Editing a nanobody against a glutathione S-transferase family protein

The target was a glutathione S-transferase family protein from Sphingomonadales, and the sequence used may represent one domain of it. The site combined strands and loops near the start of the chain with several helices, presenting hydrophobic side chains interspersed with charged ones. The binder was a nanobody of 113 residues, numbered here sequentially along its chain and not by an antibody convention. All structures came from a model, and every effect on binding was predicted from those structures without any measurement.

Target sequence: MKLYNSIGPSPRIVRMAAAEKGIALDLVEIDIMGGECRRDPYMAEVNPLGALPALETDAGQIITEVLAIGEYFEELVPSPPLIGTTPEKRAEARMWARRIDLGFATPLTLGFRAAEGRPMFEPRLIVAPEEAAPSLKAMAFWTLDFLNRQCAARDYVAGATPTMGDILLLAFVDFAKAVGMDPIGERAWLAAWHARMSARPSAAA

Starting nanobody: QVQLQESGGGLVQPGGSLRLSCAASGTGSNSPALGWYRQAPGKERELVASILGDTITRYAESVEGRFTISRDNVKNTLYLQMNSLKPEDTAMYYCRDYVSDSWGQGTQVTVSS

In silico complex, binder last:
């Protein structure tokens, strides 16, 4: 199966999930920073939202959204589980992934685009006013504080083993570091968790 | 305006190495998003490598494992270390600042015996 891939945190989430499950991906590189995903043929033939990544299944279906792709991988290769094996465990894993996506990844991304990334994204997307960037980043960092407290007694976000929430969190923590933020700071659990996740072979995917 | 100047190109034998530099100057020259492109005669310009921040990098499949992109924020300089050069790497190499949408003038790399 094929992944329309690029630099950045979101395509990395899919590569990591595939690596954790031993799923082979054929990578098609898209120049996201040069705006290729905002033009044809990509928008016309792959994703009309102009976003990355996109998965093309062996049957030729296009699936987008990293958490939806993660669900598809879980259906194909149930072990090791990244979402959970019972209704309750699946609900919990999805709850944590949603908390991280909405509370951390989204405001972090919006804040970055409104400030450091504004010149690159403003021609392509609607971006928030620059004065909103500190608040959006503060919302993201509050979620890191929340995670640092709530997860203190366990090795991973939802328990003893990683789930999609951990992969999502790692990708966006590394993104924040790369663009000059300090997401780890004095957050002791997050520092230890980051070391554990970064040591996994899939972290290099 | 950001001004970009490439250097470090030249003639090299197959298997050789070169290090390209891209010096940035002017207002806004400390961009988080930079890249290297190349254009061979009769071909379209293609992405070779990109860097976001200091550490997030991606490479074209044709150069993976052979080329390394990096930057020095003190010198405002982007680098491309090119190892194990092949004749098909012969091209004009350009740096790009994605934030200002600026391009350098280019530096020629020629790989032949």
């Amino acid at each position: 199966m094929k992944l329309y891939n690029s630099i950045g945190p979101s395509p990395r989430i899919v590569r990591m999930a595939a690596a954790e499950k031993g799923i082979a991906l054929d990578l098609v590189e898209i120049d996201i920073m040069g705006g290729e995903c905002r033009r044809d043929p990509y928008m016309a033939e792959v994703n009309p939202l102009g976003a990355l990544p996109a998965l093309e299944t062996d049957a030729g279906q296009i699936i987008t959204e990293v958490l939806a792709i993660g669900e598809y991988f879980e259906e194909l290769v149930p072990s090791p589980p990244l979402i959970g094996t019972t209704p309750e465990k699946r609900a919990e894993a999805r709850m944590w992934a949603r908390r991280i996506d909405l509370g951390f990844a989204t405001p972090l991304t919006l804040g970055f685009r409104a400030a450091e990334g504004r010149p690159m994204f403003e021609p392509r997307l609607i971006v928030a006013p620059e004065e909103a960037a500190p608040s959006l980043k503060a919302m993201a960092f509050w979620t890191l504080d929340f995670l640092n407290r709530q997860c203190a007694a366990r090795d991973y976000v939802a328990g003893a083993t990683p789930t999609m929430g951990d992969i999502l969190l790692l990708a966006f923590v590394d993104f924040a570091k790369a663009v000059g933020m300090d997401p780890i700071g004095e957050r002791a659990w997050l520092a230890a968790w980051h070391a554990r996740m970064s040591a996994r072979p899939s972290a290099a995917a | 305006q950001v001004q970009l100047q490439e250097s470090g190109g030249g003639l090299v034998q197959p298997g050789g190495s070169l290090r390209l530099s891209c010096a940035a100057s002017g207002t806004g020259s400390n961009s988080p998003a930079l890249g290297w492109y190349r254009q061979a005669p009769g071909k379209e310009r293609e992405l070779v490598a990109s860097i976001l921040g200091d550490t997030i990098t991606r490479y074209a499949e044709s150069v993976e494992g052979r080329f390394t992109i990096s930057r020095d924020n003190v010198k405002n300089t982007l680098y491309l270390q090119m190892n194990s050069l092949k004749p098909e790497d012969t091209a004009m190499y350009y740096c790009r600042d994605y934030v200002s949408d600026s391009w350098g003038q280019g530096t020629q790399v020629t790989v032949s015996s």

In the starting model, the nanobody's CDR2 loop laid Leu52 against the target's Phe175 and Val179, Ile56 against Ile7 and Ala178, and Arg58 against Ser6 and Ile7. From CDR3, Tyr98 met the target's Met33, Gly34 and Met120, while Val99 met Pro119. Ala33 of CDR1 also touched the target's Met33. Framework residues Tyr37 and Leu47 rested on the target's Asp31, with Tyr37 forming a hydrogen bond. Each trial changed the nanobody and was compared with the working design, the best obtained up to that point.

Trial 1 combined Leu52→Gln in CDR2 with Arg96→Lys and Val99→Ile in CDR3, and was predicted to weaken binding greatly. The model could not place this variant reliably. Leu52 had lain against the target's Phe175 and Val179, nonpolar surfaces that offer little to a glutamine amide. Arg96 had only grazed the target's Gly34, and Val99 had rested on Pro119. The polar side chain at position 52 was a plausible cause, although its effect could not be separated from the other two edits.

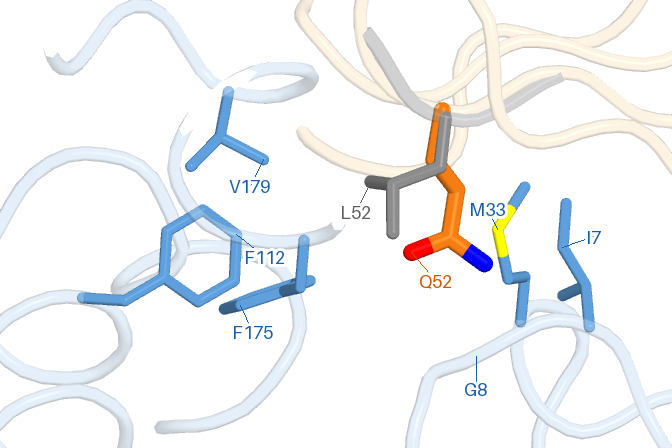
Leu52→Gln is overlaid on the earlier pose near the target's Ile7, Phe175 and Val179, with the old side chain gray, the new one orange and target residues blue. Dashes in these pictures mark polar contacts in a single prediction; a bond that most other predictions lack is treated as absent in the text.

Trial 2 made three edits in CDR2, Thr55→Ile, Ile56→Phe and Arg58→Thr, and came out ahead in the prediction. Thr55 had scarcely reached the target's Ala178, whereas Ile55 packed against Asp174. Phe56 retained the contacts with Ile7 and Ala178 and extended them to Gly8, Pro9, Arg12, Asp174 and Phe175, suggesting that a broad ring filled this space more completely than isoleucine.

Arg58 had formed a salt bridge with the target's Glu29 but also lay near the similarly charged Arg15. Thr58 removed that like-charge pairing and hydrogen-bonded to Glu29, while still touching Ser6 and Ile7. Elsewhere, Leu52 exchanged the target's Val179 for Ile7, Ala33 lost the target's Met33, and Tyr98 lost Gly34. No single edit could be credited with the net gain, and all three entered the working design.

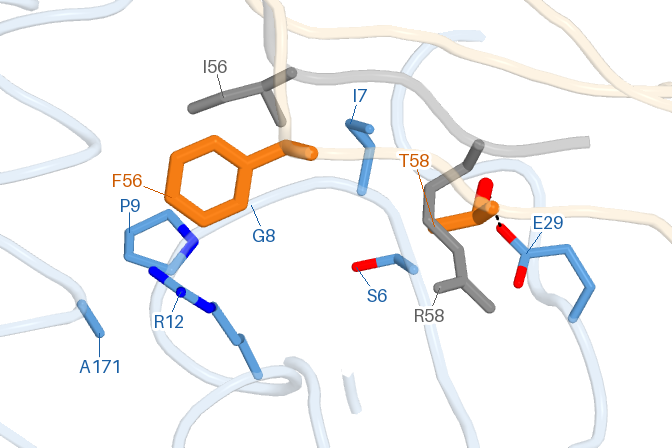
Ile56→Phe and Arg58→Thr are shown with the target's Ser6, Ile7, Pro9, Arg12 and Glu29.

Trial 3 introduced Tyr98→Val in CDR3. By the model, the variant was far less likely to bind, and it had no dependable pose. Tyr98 had been lying against the target's Met33. Methionine's flexible, sulfur-containing side chain packs well against aromatic rings, and a short, branched valine probably could not supply the same surface. Tyrosine was retained.

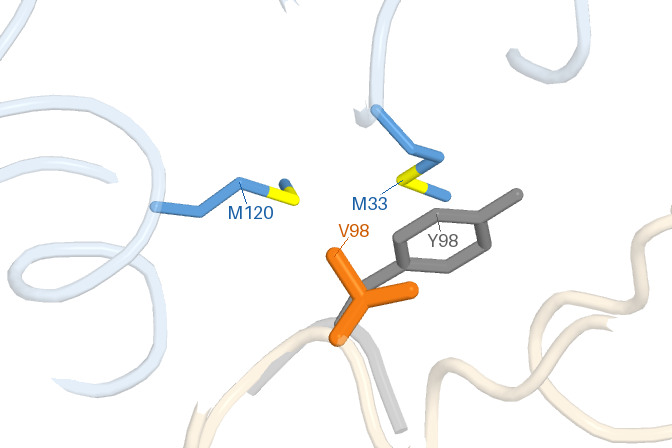
Tyr98→Val is shown beside the target's Met33 and Met120.

In trial 4, Phe56→Tyr was paired with Tyr98→Asp, and the modelled interface deteriorated severely. No binding arrangement emerged with confidence. The first edit added a hydroxyl to a ring closely surrounded by target residues, including Ile7, Pro9 and Phe175. The second replaced the ring against the target's Met33 with a small, charged group. Since an edit at position 98 had already been damaging alone, this result did not establish whether tyrosine could be tolerated at 56.

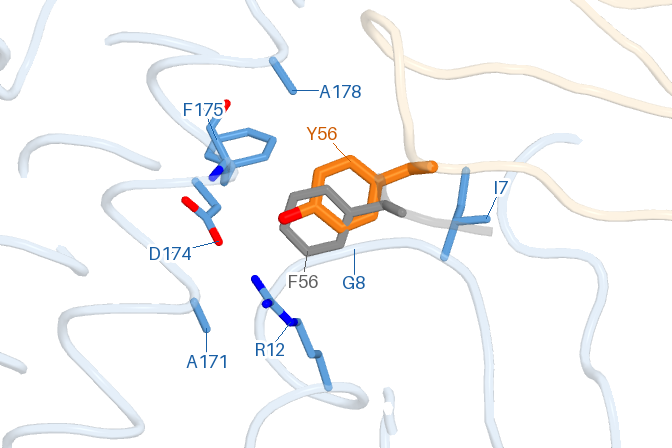
Phe56→Tyr is shown among the target's Ile7, Gly8, Arg12, Asp174 and Phe175.

Trial 5 brought together Leu34→Met in CDR1 and Asp101→Arg in CDR3, a pair predicted to strengthen binding. Neither leucine nor methionine at the nanobody's position 34 made a persistent contact with the target. Asp101 had made none either, and Arg101 only brushed the target's Pro119 and Pro123. These contacts did little to explain the gain, which might have come from loop shape or the change in charge. Both edits were carried forward.

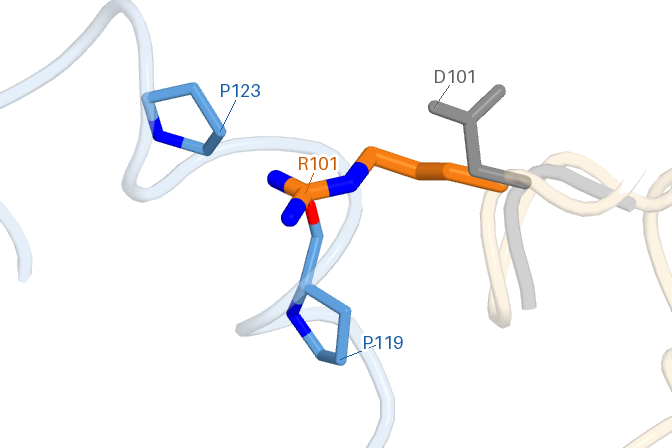
Asp101→Arg is shown near the target's Pro119 and Pro123.

With Pro32→Phe in CDR1, trial 6 improved the modelled interface. Proline had touched only the target's Val179. Phenylalanine kept that contact and also reached Phe112, Glu116 and Met120, linking separate parts of the site. A large nonpolar ring suits such a mostly hydrophobic patch, and burying more of that surface was the likely benefit. Here the gain could be assigned to one edit, and Phe32 joined the working design.

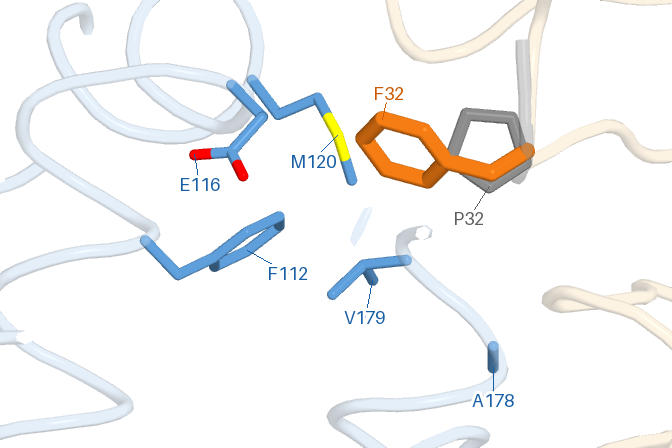
Pro32→Phe is shown with the target's Phe112, Glu116, Met120 and Val179.

Trial 7 tested Phe56→Lys, which fell far behind in the prediction. Lysine maintained none of the ring's contacts, from the target's Ile7 through to Ala178. Although Asp174 offered a possible charge partner, the surroundings were largely nonpolar and included the positive Arg12, so a flexible cation was probably a poor fit.

The effects spread beyond the edited position. Framework residue Glu61, which in the working design touched the target's Val28 and hydrogen-bonded to the backbone of Glu29, lost both interactions, and Tyr98 lost its contact with Met120. New contacts from Leu47 to the target's Glu29 and from Leu52 to Ala178 did not compensate, and Phe56 stayed.

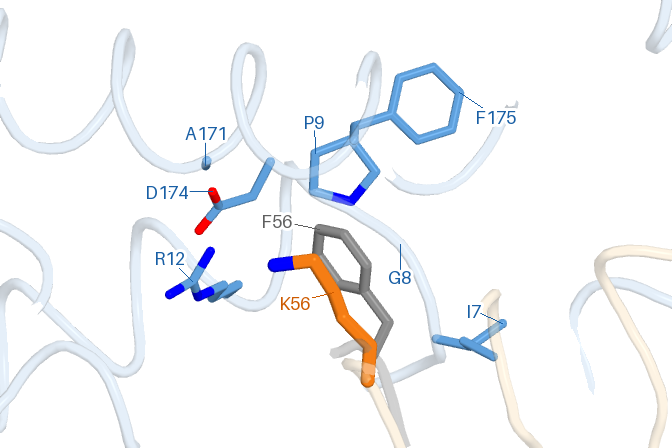
Phe56→Lys is shown among the target's Ile7, Pro9, Arg12, Asp174 and Phe175.

Trial 8 placed Ser50→Phe and Thr58→Trp in CDR2, and predicted binding weakened sharply. Both original residues had packed against the target's Ile7, with Thr58 also hydrogen-bonding to Glu29. The variant adopted a different pose, in which Phe50 met the target's Pro119 and Trp58 had no lasting partner. One or both rings may have been too bulky for the space beside Ile7. Added aromatic surface evidently helps only where the target has room for it.

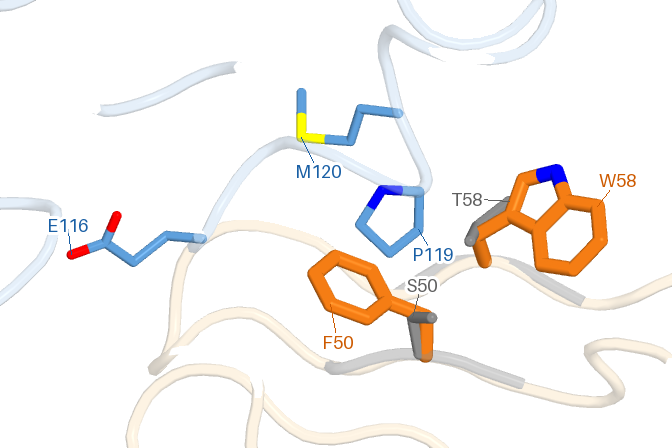
Thr58→Trp and Ser50→Phe are shown with the target's Glu116, Pro119 and Met120, with the old binder superimposed on the new pose.

Trial 9 made the single edit Tyr98→Ser and came out behind in the prediction. Serine still touched the target's Met33 but no longer reached Met120, and Glu61 lost its contacts with Val28 and the Glu29 backbone. In return, the nanobody's Ala33 touched the target's Met33, Arg96 hydrogen-bonded to that methionine's backbone, and Ile55 met Lys177. This rearrangement may have softened the loss, but serine, like valine, appeared unable to replace the ring's packing. The edit was dropped.

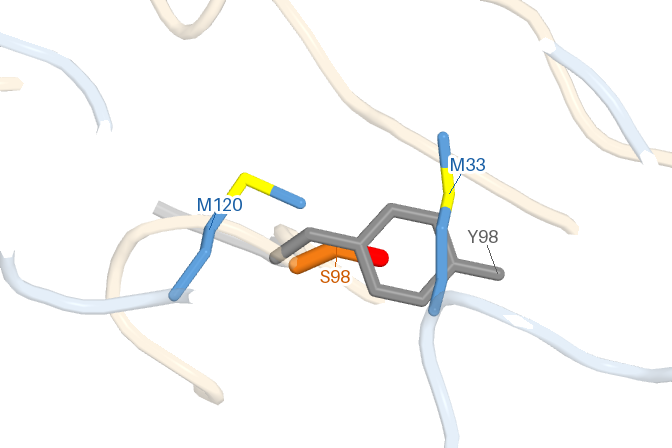
Tyr98→Ser is shown beside the target's Met33 and Met120.

Trial 10 shortened a CDR2 side chain with Ile55→Val, leaving predicted binding essentially unchanged. Isoleucine had packed against the target's Asp174, while valine made only glancing contact with Asp174 and Arg12. Tyr98 also lost its contact with the target's Met120. Position 55 therefore seemed to tolerate a slightly smaller branched residue, but with no clear gain the working design kept isoleucine.

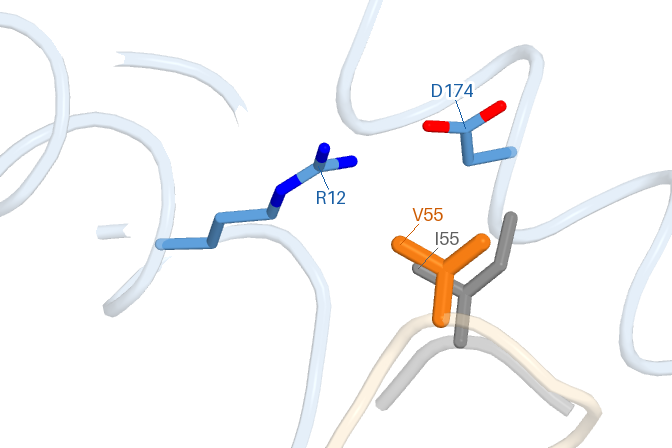
Ile55→Val is shown near the target's Arg12 and Asp174.

Trial 11 combined Gly53→Val and Thr58→Val in CDR2 with Tyr98→Gly. The model rated the variant much less likely to bind and found no convincing pose. Gly53 had lain just within reach of the target's Ala178, and valine would add bulk and restrict the backbone there. At 58, valine matched threonine's shape but lacked the hydroxyl for bonding to the target's Glu29. Glycine at 98 removed the side chain that met Met33 and Met120. Any of these changes could have contributed.

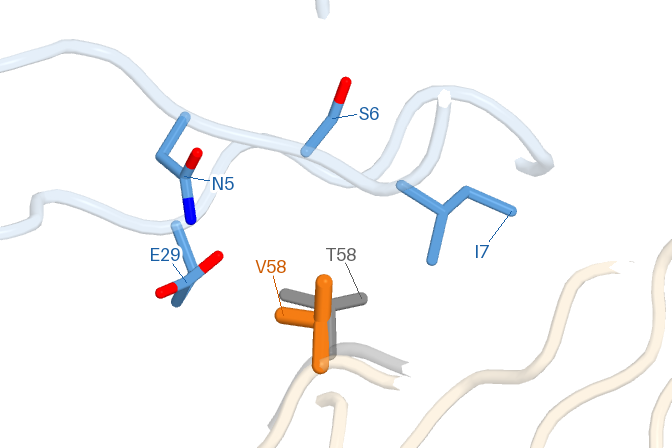
Thr58→Val is shown with the target's Asn5, Ser6, Ile7 and Glu29.

Ser50→Gln, Ile55→Trp and Arg101→Ile made up trial 12, in which the modelled interface became much poorer. The nanobody could not be positioned with any certainty. Glutamine lengthened a small residue lying against the target's Ile7, and tryptophan greatly enlarged the one against Asp174. Isoleucine replaced the arginine that had skimmed Pro119 and Pro123. Crowding in CDR2 was a reasonable inference, though the edit at 101 could not be excluded as a cause.

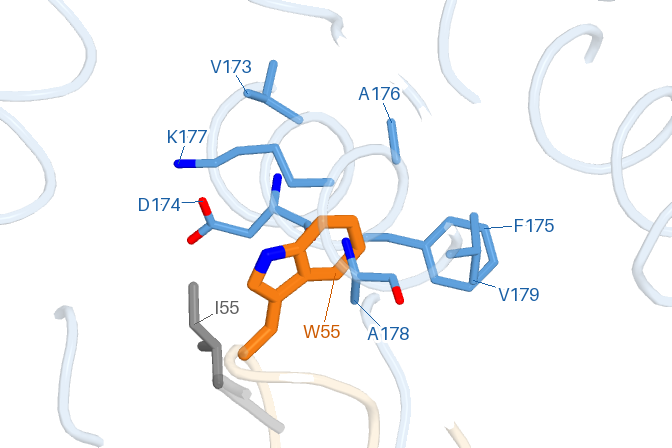
Ile55→Trp is overlaid on the earlier pose beside the target's Asp174, Phe175, Lys177 and Ala178.

Trial 13 introduced Leu52→Trp, Thr58→Ile and Arg101→Asp, which together were predicted to weaken binding substantially. Again no reliable pose was obtained. Leu52 had fitted against the target's Ile7 and Phe175, where tryptophan may have been too large. Isoleucine at 58 could not preserve the side-chain hydrogen bond to Glu29, and aspartate restored the original negative charge at 101. Their separate costs remained unknown.

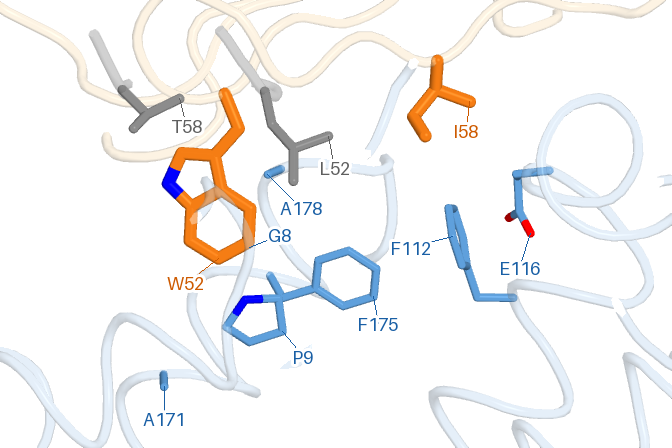
Leu52→Trp and Thr58→Ile are shown with the target's Gly8, Pro9, Phe112, Phe175 and Ala178.

In trial 14, Ile55→Tyr made the nanobody less likely to bind, by the model. Isoleucine's packing against the target's Asp174 disappeared, and tyrosine found no steady contact in its place, despite carrying a hydroxyl that could in principle bond to aspartate. Taken with the valine result, this suggested that a compact side chain sat more readily here than a long aromatic one. Ile55 was retained.

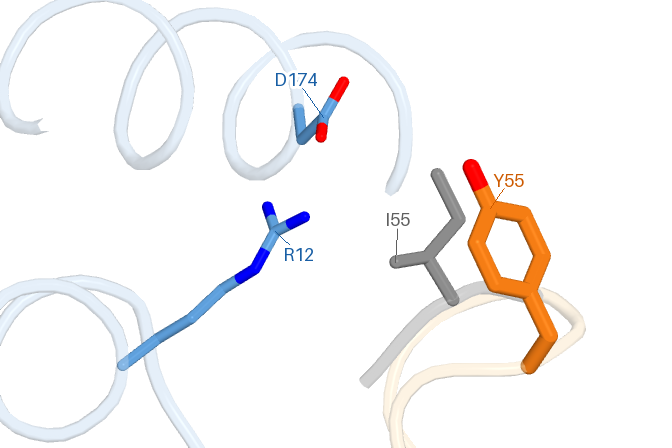
Ile55→Tyr is shown near the target's Arg12 and Asp174.

Trial 15 combined Ile55→Gly, Thr58→Ser and Val99→Asn, and finished well behind in the prediction. Its placement on the target was unresolved. Glycine removed the side chain that had met the target's Asp174. Serine kept a hydroxyl that might bond to Glu29 but lacked threonine's methyl group near Ile7. Asparagine put a polar amide where Val99 had, in the working design, been packing against Met120. Each edit reduced nonpolar surface, a possible common explanation, but none was tested alone.

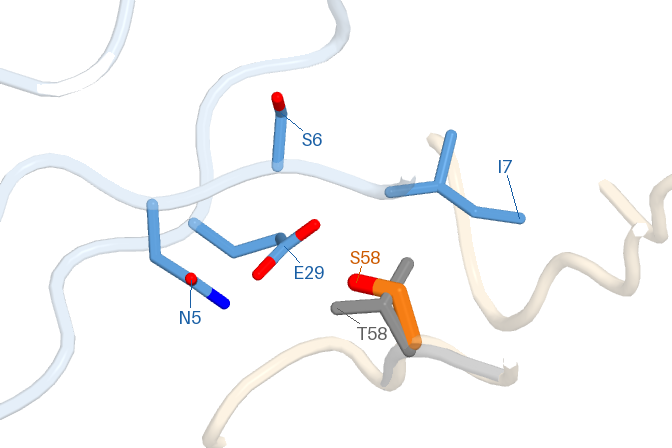
Thr58→Ser is overlaid on the earlier pose with the target's Asn5, Ser6, Ile7 and Glu29.

The best design overall was the one reached in trial 6, carrying Pro32→Phe, Leu34→Met, Thr55→Ile, Ile56→Phe, Arg58→Thr and Asp101→Arg. It was predicted to bind far better than the starting nanobody, and its interface was modelled with confidence.

Final nanobody: QVQLQESGGGLVQPGGSLRLSCAASGTGSNSFAMGWYRQAPGKERELVASILGDIFTTYAESVEGRFTISRDNVKNTLYLQMNSLKPEDTAMYYCRDYVSRSWGQGTQVTVSS

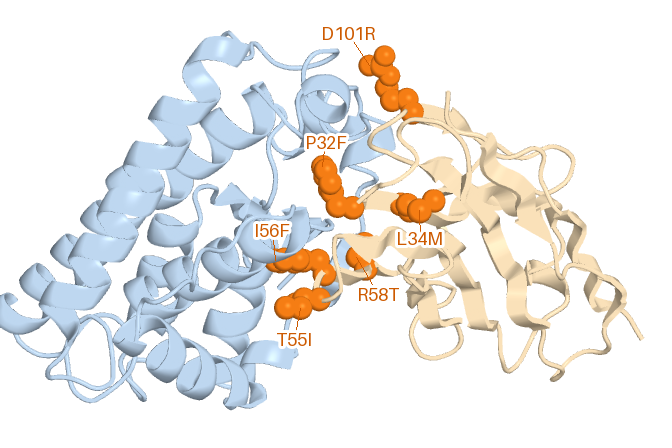
The whole final complex is shown with the target pale blue, the binder pale orange and the side chains that differ from the start as orange spheres.

Against this target, the predictions favor three aromatic anchors on the binder: phenylalanine at 56 among the target's Ile7, Pro9, Arg12 and Phe175; phenylalanine at 32 against Phe112, Met120 and Val179; and tyrosine at 98 against Met33 and Met120. Around them, the preferred side chains are modest in size, with isoleucine or valine at 55 beside the target's Asp174. Ser50 and Leu52 beside the target's Ile7, Thr58 bonding to Glu29 and Val99 against Met120 also appear worth keeping, although these positions were changed only in combinations. The framework completes the modelled interface, with Tyr37 and Leu47 on the target's Asp31 and Glu61 at Val28 and Glu29. The binder's Met34 and Arg101 are favored as a pair, for reasons that remain unclear. The predictions argue against lysine at 56, small replacements for Tyr98 and a large ring at 55, and, less certainly, against extra bulk at 50, 52 and 58.